Side-chain swaps in a nanobody against a DUF6455 domain-containing protein

Our target is a DUF6455 domain-containing protein from Yoonia sediminilitoris: MKPMGEPRKHYWQVLKMANATGTPLQAAFEDGDLGSADFADLITKCQRCPQPEKCSVILDRVRKLPDTPDFCPNRETYARLRRQA

Our starting binder is a nanobody, numbered sequentially along its chain: QVQLVESGGGLVQAGGSLRLSCAVSGRIPISLIIGWFRQAPGKEREFVAGIAWPVGISYVADSAKGRFTISRDNAKNSVYLQMDSLKPEDTALYYCAANTSSYDEARDRWVDYDYWGQGTQVTVSS

A model of the two together, with the target as the first chain:
Amino acid sequence: MKPMGEPRKHYWQVLKMANATGTPLQAAFEDGDLGSADFADLITKCQRCPQPEKCSVILDRVRKLPDTPDFCPNRETYARLRRQA
Amino acid sequence: QVQLVESGGGLVQAGGSLRLSCAVSGRIPISLIIGWFRQAPGKEREFVAGIAWPVGISYVADSAKGRFTISRDNAKNSVYLQMDSLKPEDTALYYCAANTSSYDEARDRWVDYDYWGQGTQVTVSS
């Protein structure tokens, strides 16, 4: 069983992945489309990521991605937020 | 453009408690971290506790664990440092500070605080 990742690290991983995929987290938060509980859920899911090291390597090497990696547990949420924007 | 105003410092006897407040105003980014730091005369400034504003994820330095608690109040746009079981060694000027940009993965800590308050004095008498 993989241990859960650190919350402080995964807070930044969520922000970095959203920025890399063009997901408008700041705007969604300001507009009420992403509440504090919803944001906390993104972090909790990211802490349970099956490939956290792969995610870190990707985000260290590129600043933009055409889409969220398939292994990312938040993939569907990021896609939804982009569509709603 | 985050603005910070500290309050709540004062004189207290050893074993007592104080609650420091940091009022946060301006446009609040989702990356906002509020940290408390302290500096005693002749010593380097040290991190005490921090909190990720949007989600309430917090971290307390080892020197303060078990005695200090950091929290936020969304309705009042404020961050609090509850200091219990105070010791003379806790006497210092306490600052709140804002970080909107940086996390040091190697050290597992929030770094590069960009804005600082003027500080509030805490004095713990024996």

Every structure and outcome here is a computed prediction, and none has been confirmed by experiment.

Candidate 1. Computationally, the binder carrying Ser31Gly binds comparably to the baseline, which for now is the starting design. Ser31, in CDR1, only grazes the target's Tyr11 and Leu15, and glycine does the same. A few contacts shift elsewhere, but the serine side chain seems to contribute little. The baseline stays.

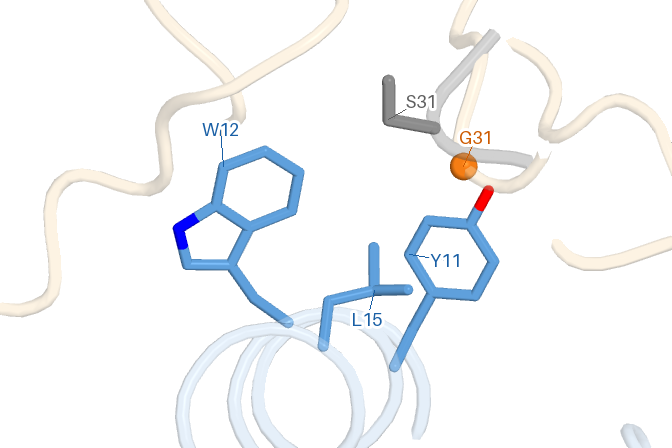
Ser31Gly beside the target's Tyr11, Trp12 and Leu15, with the old side chain in gray, the new one in orange and target residues in blue. Only one of the repeated predictions is pictured each time, with dashes for its possible hydrogen bonds; the discussion ignores those that don't recur across predictions.

Candidate 2. Arg27Ala/Ser31Lys, applied to this binder, yields a looser predicted binder. In CDR1, alanine removes the charge that pairs Arg27 with the target's Glu30, while lysine brings a long, charged chain to a position near the target's Tyr11 and Leu15. Either could hurt, and with no reliable pose we cannot separate them. We keep neither.

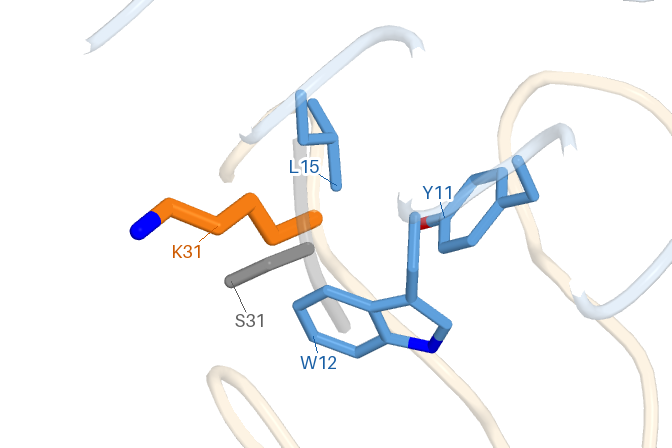
Ser31Lys with the target's Tyr11, Trp12 and Leu15.

Candidate 3. Swapping in Tyr59Asn is predicted to leave an equally good binder. Tyr59, in CDR2, lies against the target's Arg8, and the smaller asparagine still reaches it. The binder's Ser58 also gains a backbone hydrogen bond to that arginine. The aromatic ring appears dispensable, but losing it brings no advantage, so tyrosine stays.

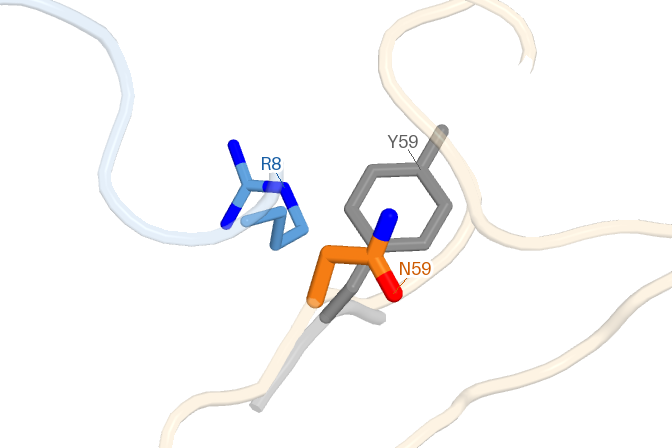
Tyr59Asn with the target's Arg8.

Candidate 4. With Asp108Pro, the predicted interface is likely worse than the baseline's. Asp108, in CDR3, holds the target's Arg8 through both a salt bridge and a backbone hydrogen bond, although it also sits near the like-charged Glu6. Proline has no charge, lacks an amide hydrogen and restricts the loop. Any of these may explain the loss, but the variant has no dependable pose to inspect. Aspartate remains.

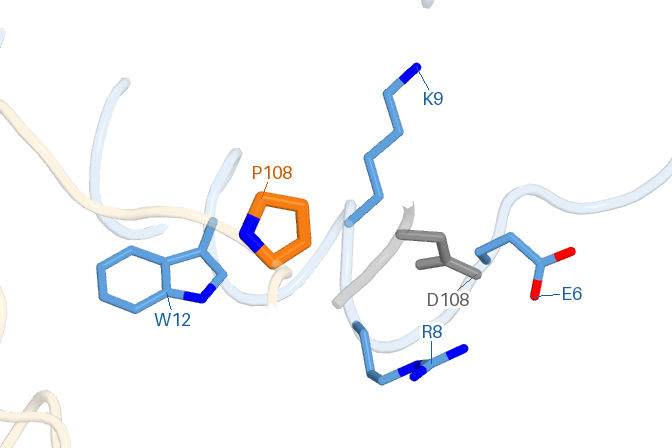
Asp108Pro, with the variant laid onto the earlier design's pose, near the target's Glu6, Arg8, Lys9 and Trp12.

Candidate 5. The predicted outcome of Ser101Pro for engagement of the target is no change. Ser101, in CDR3, just brushes the target's Trp12, whereas proline rests against Tyr11 and Leu15. Meanwhile the binder's Ile30 and Pro54 each lose a backbone hydrogen bond, and Leu32 gains one. This looks like an even trade, and the baseline stands.

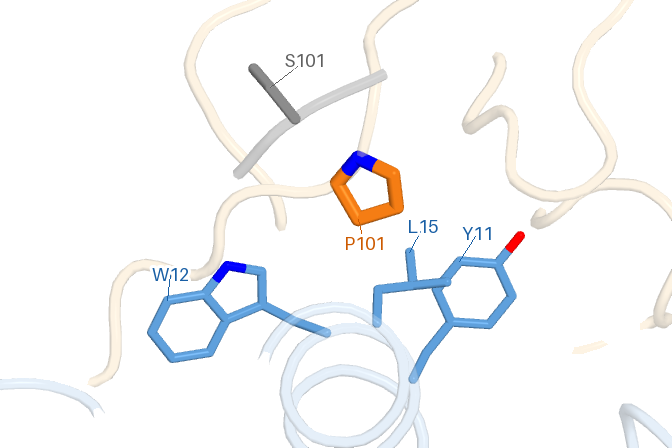
Ser101Pro, with the old binder laid onto the new pose, near the target's Tyr11, Trp12 and Leu15.

Candidate 6. The binder with Tyr59Trp/Tyr103Phe is expected to bind less avidly than the baseline. Tyr59 touches the target's Arg8, and Tyr103, in CDR3, lies against Arg8, Lys9 and Trp12. One swap enlarges a ring and the other removes a hydroxyl. No trustworthy pose emerges, so we cannot say which matters, and both tyrosines stay.

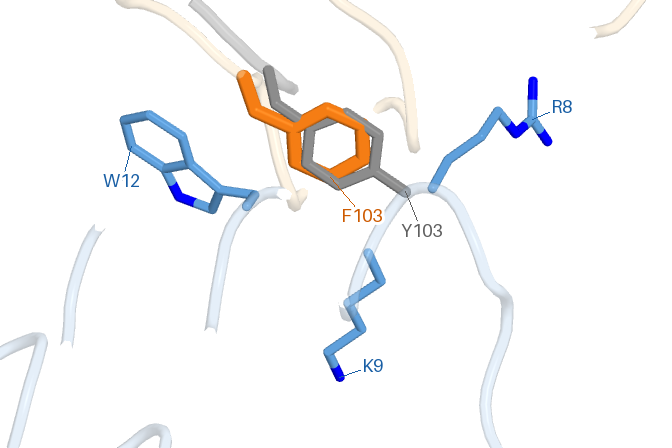
Tyr103Phe with the target's Arg8, Lys9 and Trp12.

Candidate 7. Computationally, the binder carrying Pro54Val compares favorably with the baseline. Pro54, in CDR2, sits on the target's Phe29 and Phe39 and makes a backbone hydrogen bond to Ser36. Valine keeps both aromatic contacts and packs against Ser36 in place of that bond. Nearby, the binder's Ser31 takes over from Ile30 in hydrogen bonding to the target's Tyr11, and Ile57 gains contact with that ring. A branched hydrophobic side chain on a freer backbone may settle better into this helical surface. This becomes our baseline.

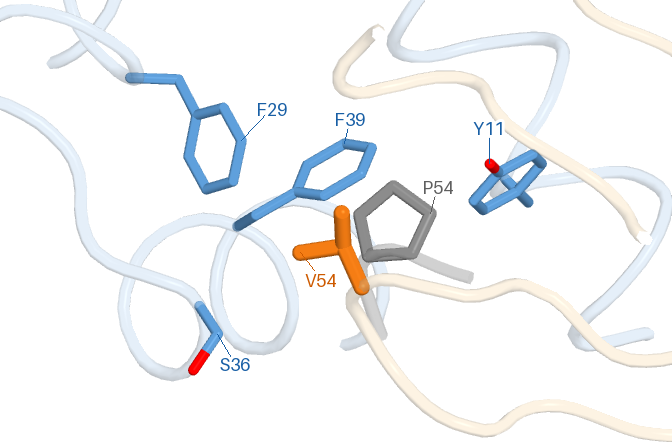
Pro54Val with the target's Tyr11, Phe29, Ser36 and Phe39.

Candidate 8. Pro29Leu/Val54Phe yields a binder predicted to be equivalent to the baseline. In CDR1, leucine turns a glancing contact with the target's Gln26 into real packing. At binder position 54, phenylalanine keeps the target's Phe29 but loses Ser36 and Phe39. A gain and a loss may be cancelling, though the pair alone cannot establish that. Neither is carried forward from here.

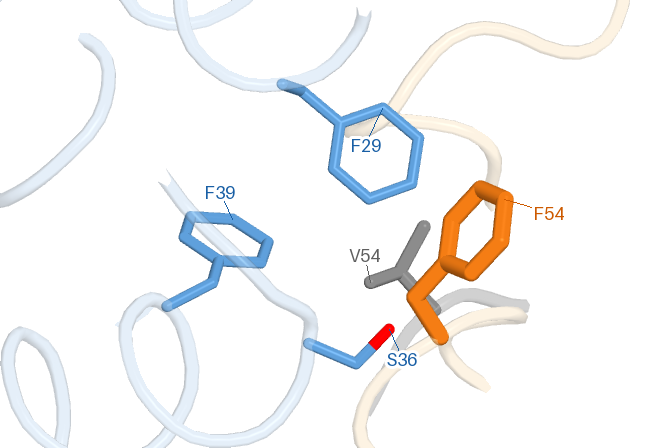
Val54Phe with the target's Phe29, Ser36 and Phe39.

Candidate 9. Swapping in Ser31Asn should, by prediction, leave binding just as good. Like serine, asparagine makes a backbone hydrogen bond to the target's Tyr11 and lies against Leu15. Because the bond comes from the main chain, it plausibly tolerates this modest change of side chain. We retain serine.

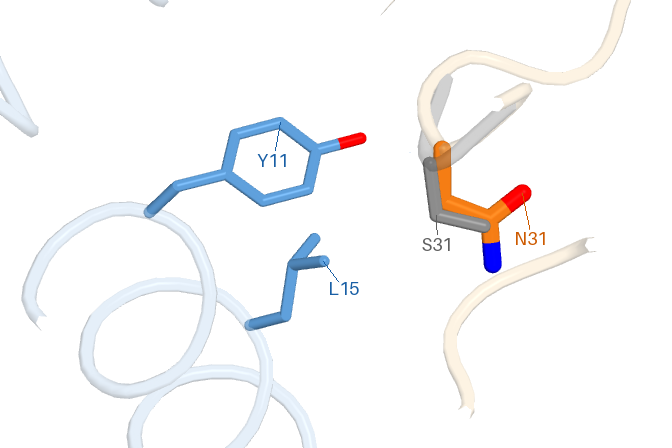
Ser31Asn with the target's Tyr11 and Leu15.

Candidate 10. For Ser102Val, the modelled interface is likely on a par with the baseline's. This CDR3 position only skims the target's Trp12, with either residue. Added hydrophobicity probably offers little when the side chain buries so little against the target. The baseline is unchanged.

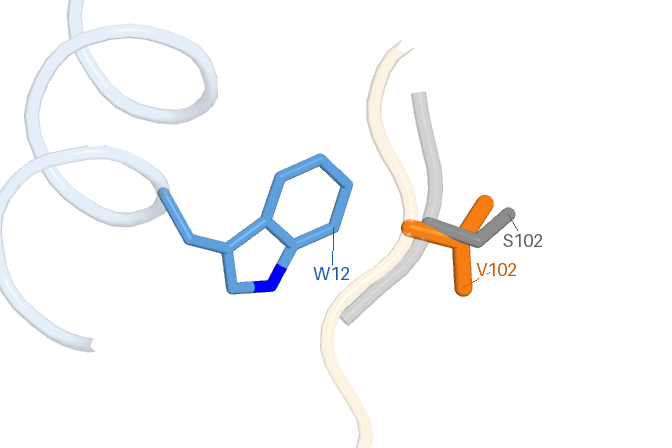
Ser102Val with the target's Trp12.

Candidate 11. Arg27Lys makes no difference to predicted engagement of the target. Lysine preserves the salt bridge that arginine forms with the target's Glu30. Either long, positively charged side chain appears to serve, and we stay with arginine.

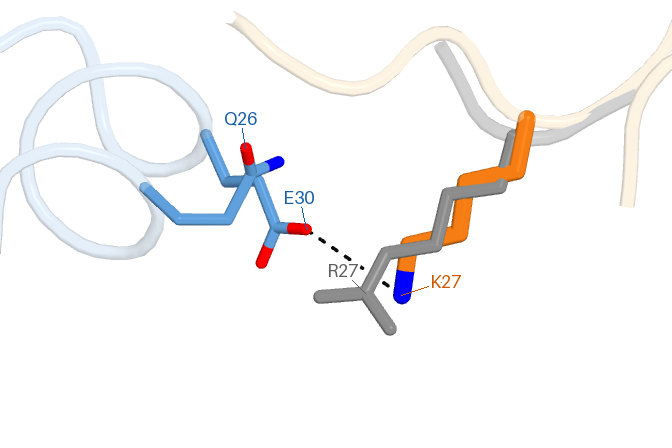
Arg27Lys with the target's Gln26 and Glu30.

Candidate 12. The binder with Val54Thr/Ser102Thr is expected to bind as avidly as the baseline. Threonine has nearly the shape of valine, and at position 54 it maintains the packing on the target's Phe29, Ser36 and Phe39. At position 102 it remains marginal to the target's Trp12. Shape may count for more than strict hydrophobicity at 54. We adopt neither swap.

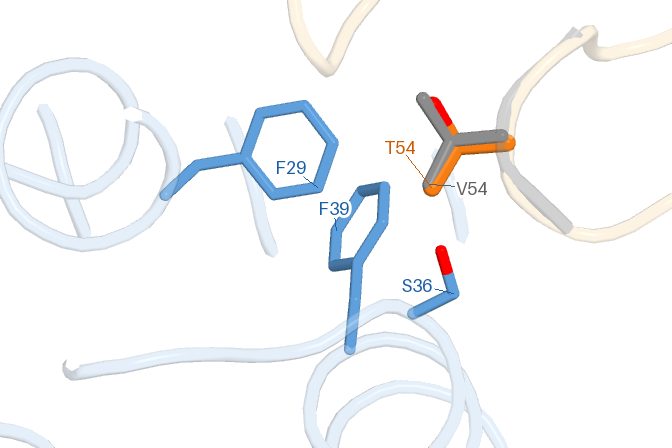
Val54Thr with the target's Phe29, Ser36 and Phe39.

Candidate 13. Computationally, the binder carrying Ile30Gln binds far less well than the baseline. Ile30, in CDR1, nestles against the target's Gln26, Phe29 and Phe39, and its backbone hydrogen bonds to Gln26. With glutamine there is no convincing pose. Presumably a polar amide is costly to bury beside those aromatic rings, which suggests that this isoleucine is an anchor. It stays.

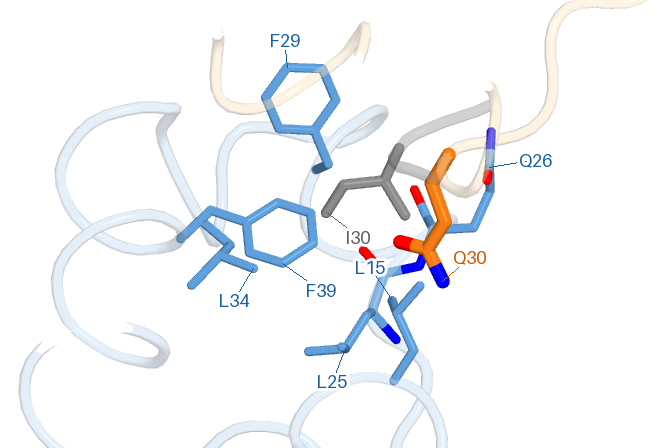
Ile30Gln with the target's Leu15, Leu25, Gln26, Phe29, Leu34 and Phe39.

Candidate 14. Ile28Gln/Ile30Tyr yields a looser binder in the prediction. Position 28 gives up its faint contact with the target's Gln26 and Phe29. Tyrosine at 30 retains the isoleucine's contacts and adds the target's Leu15 and Leu25, so the contacts alone do not explain the decline. The ring may fit awkwardly, but either swap could be responsible. Both are dropped.

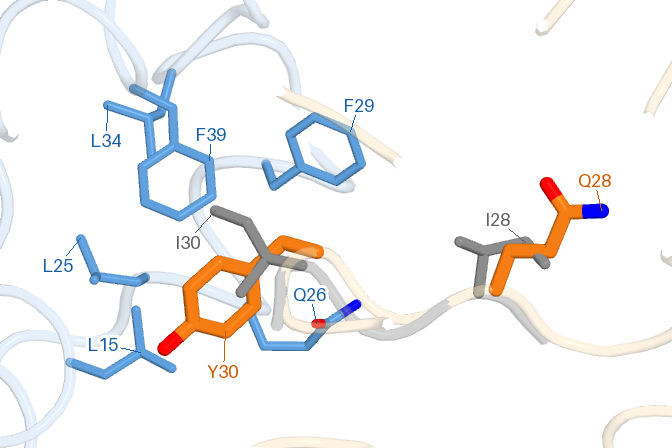
Ile28Gln/Ile30Tyr with the target's Leu15, Leu25, Gln26, Phe29, Leu34 and Phe39.

Candidate 15. Swapping in Arg107Lys/Arg109Phe is predicted to make a stronger binder. Neither CDR3 arginine has a lasting contact with the target. Now Lys107 grazes the target's Trp12, and Phe109 packs against both Arg8 and Trp12. The binder's Ile33 also reaches Trp12, while Tyr103 shifts from the target's Arg8 and Lys9 toward Leu15 and Asn19. An aromatic ring suits the flat faces of arginine and tryptophan, and shedding a positive charge near Arg8 may help too. The credit belongs to the pair, and both enter the baseline.

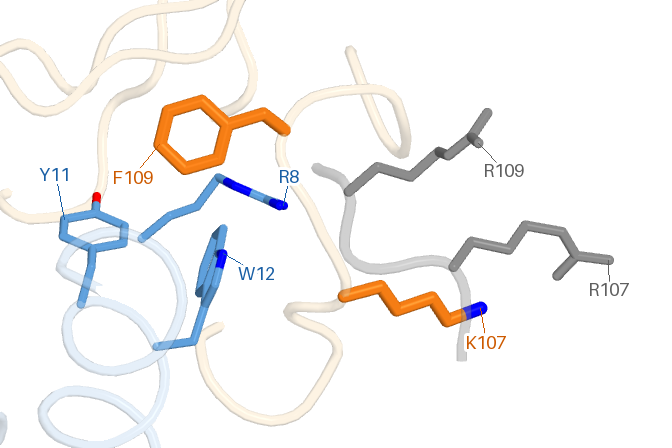
Arg107Lys/Arg109Phe, with the old binder laid onto the new pose, near the target's Arg8, Tyr11 and Trp12.

Candidate 16. With Ile30Phe, the predicted interface is likely poorer than the baseline's. Phenylalanine keeps the isoleucine's contacts with the target's Leu25, Gln26, Phe29 and Phe39, and extends to Leu15 and Leu34. Again, touching more residues does not mean a better result. Taken with the glutamine and tyrosine variants, this suggests a site that prefers a compact, branched hydrophobe. We keep isoleucine.

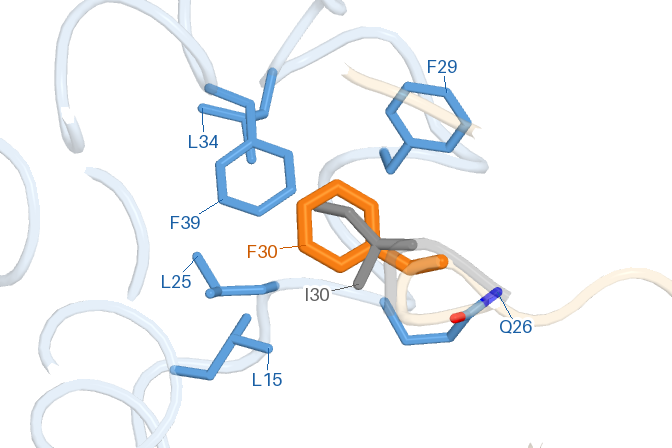
Ile30Phe with the target's Leu15, Leu25, Gln26, Phe29, Leu34 and Phe39.

Candidate 17. The computed effect of Ala106Glu on engagement is neutral. Ala106, in CDR3, touches the target's Trp12, whereas glutamate finds no stable partner. That small contact is apparently expendable, and the new charge adds nothing evident. Alanine remains.

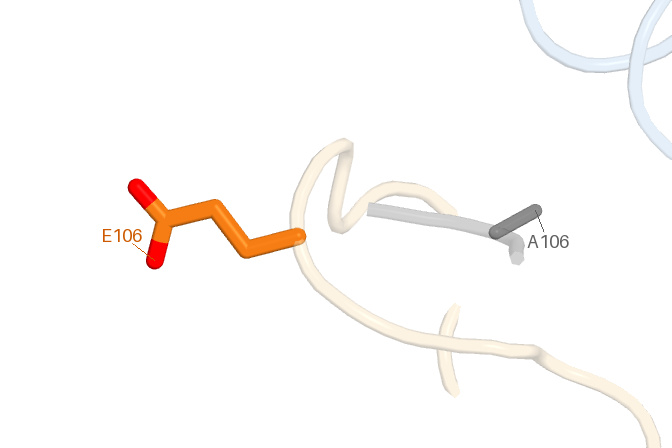
Ala106Glu, with the old binder laid onto the new pose and no target residue close enough to draw.

Candidate 18. The binder with Pro29Leu is expected to bind more avidly than the baseline. Proline hardly reaches the target's Gln26, while the longer leucine packs against it. Over in CDR3, Asp104 also gains a backbone hydrogen bond to the target's Arg63. Better coverage beside the Ile30 anchor is a plausible cause. In candidate 8, Val54Phe may have masked this benefit, although CDR3 has also changed since then. Leucine joins the baseline.

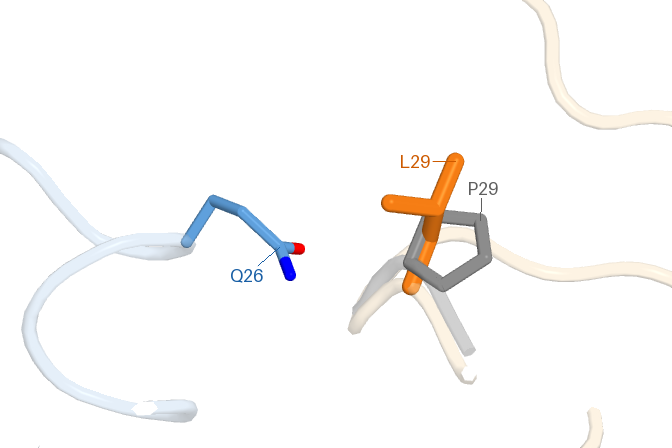
Pro29Leu with the target's Gln26.

Candidate 19. Computationally, the binder carrying Ser101Asn binds about as well as the baseline. Neither residue holds a consistent contact with the target. The backbone hydrogen bond from the binder's Asp104 to the target's Arg63 disappears without apparent cost, so it is probably not essential. Serine stays.

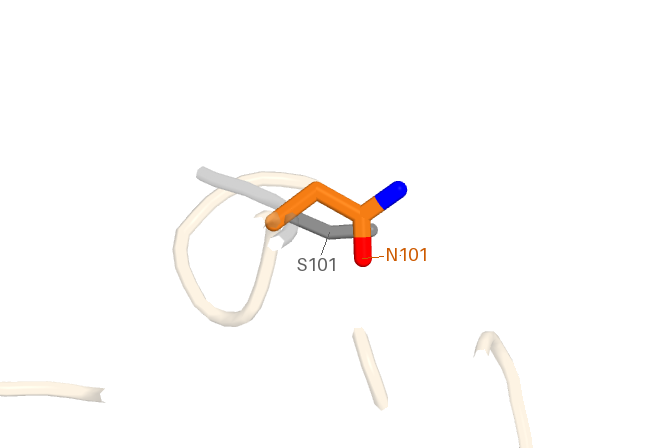
Ser101Asn, with no target residue close enough to draw.

The best design overall is candidate 18, which carries Pro29Leu/Pro54Val/Arg107Lys/Arg109Phe. It has a confidently modelled interface and is predicted to bind far better than the starting design.

Its sequence is: QVQLVESGGGLVQAGGSLRLSCAVSGRILISLIIGWFRQAPGKEREFVAGIAWVVGISYVADSAKGRFTISRDNAKNSVYLQMDSLKPEDTALYYCAANTSSYDEAKDFWVDYDYWGQGTQVTVSS

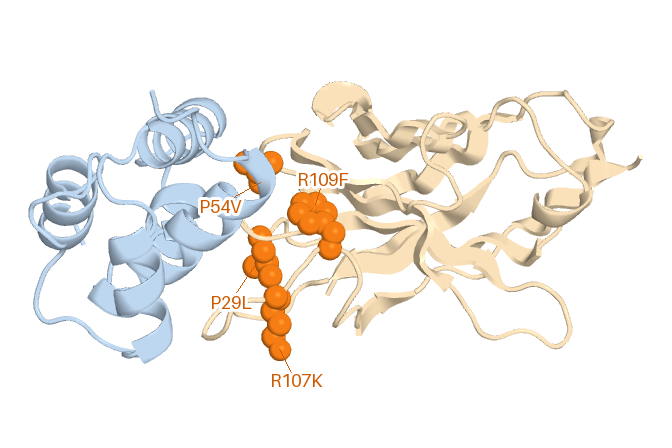
The whole final complex, with the target in pale blue, the binder in pale orange and the side chains that differ from the start as orange spheres.

So what does this target want from a binder? The predictions favor compact side chains on the helical patch around its Phe29 and Phe39: isoleucine at binder position 30, and valine or the similarly shaped threonine at 54. They also favor leucine at 29, against the target's Gln26. The binder's Val55 and Ile57 extend this packing across the target's Tyr11 and Ile43, though neither was varied.

Around the target's Arg8 and Trp12, the predictions favor Phe109 together with Lys107, and Asp108 for its salt bridge to Arg8. Arginine or lysine at binder position 27 pairs with the target's Glu30. In the final model, the binder's Asp104 and Glu105 also pair with Arg63 in a target loop, although their importance is untested.

The predictions argue most strongly against polar glutamine at binder position 30, and also against an aromatic ring there or proline at 108. The modest swaps at 31, 101, 102 and 106 change little. On this surface, a well-fitting side chain appears to matter more than the number of residues it touches.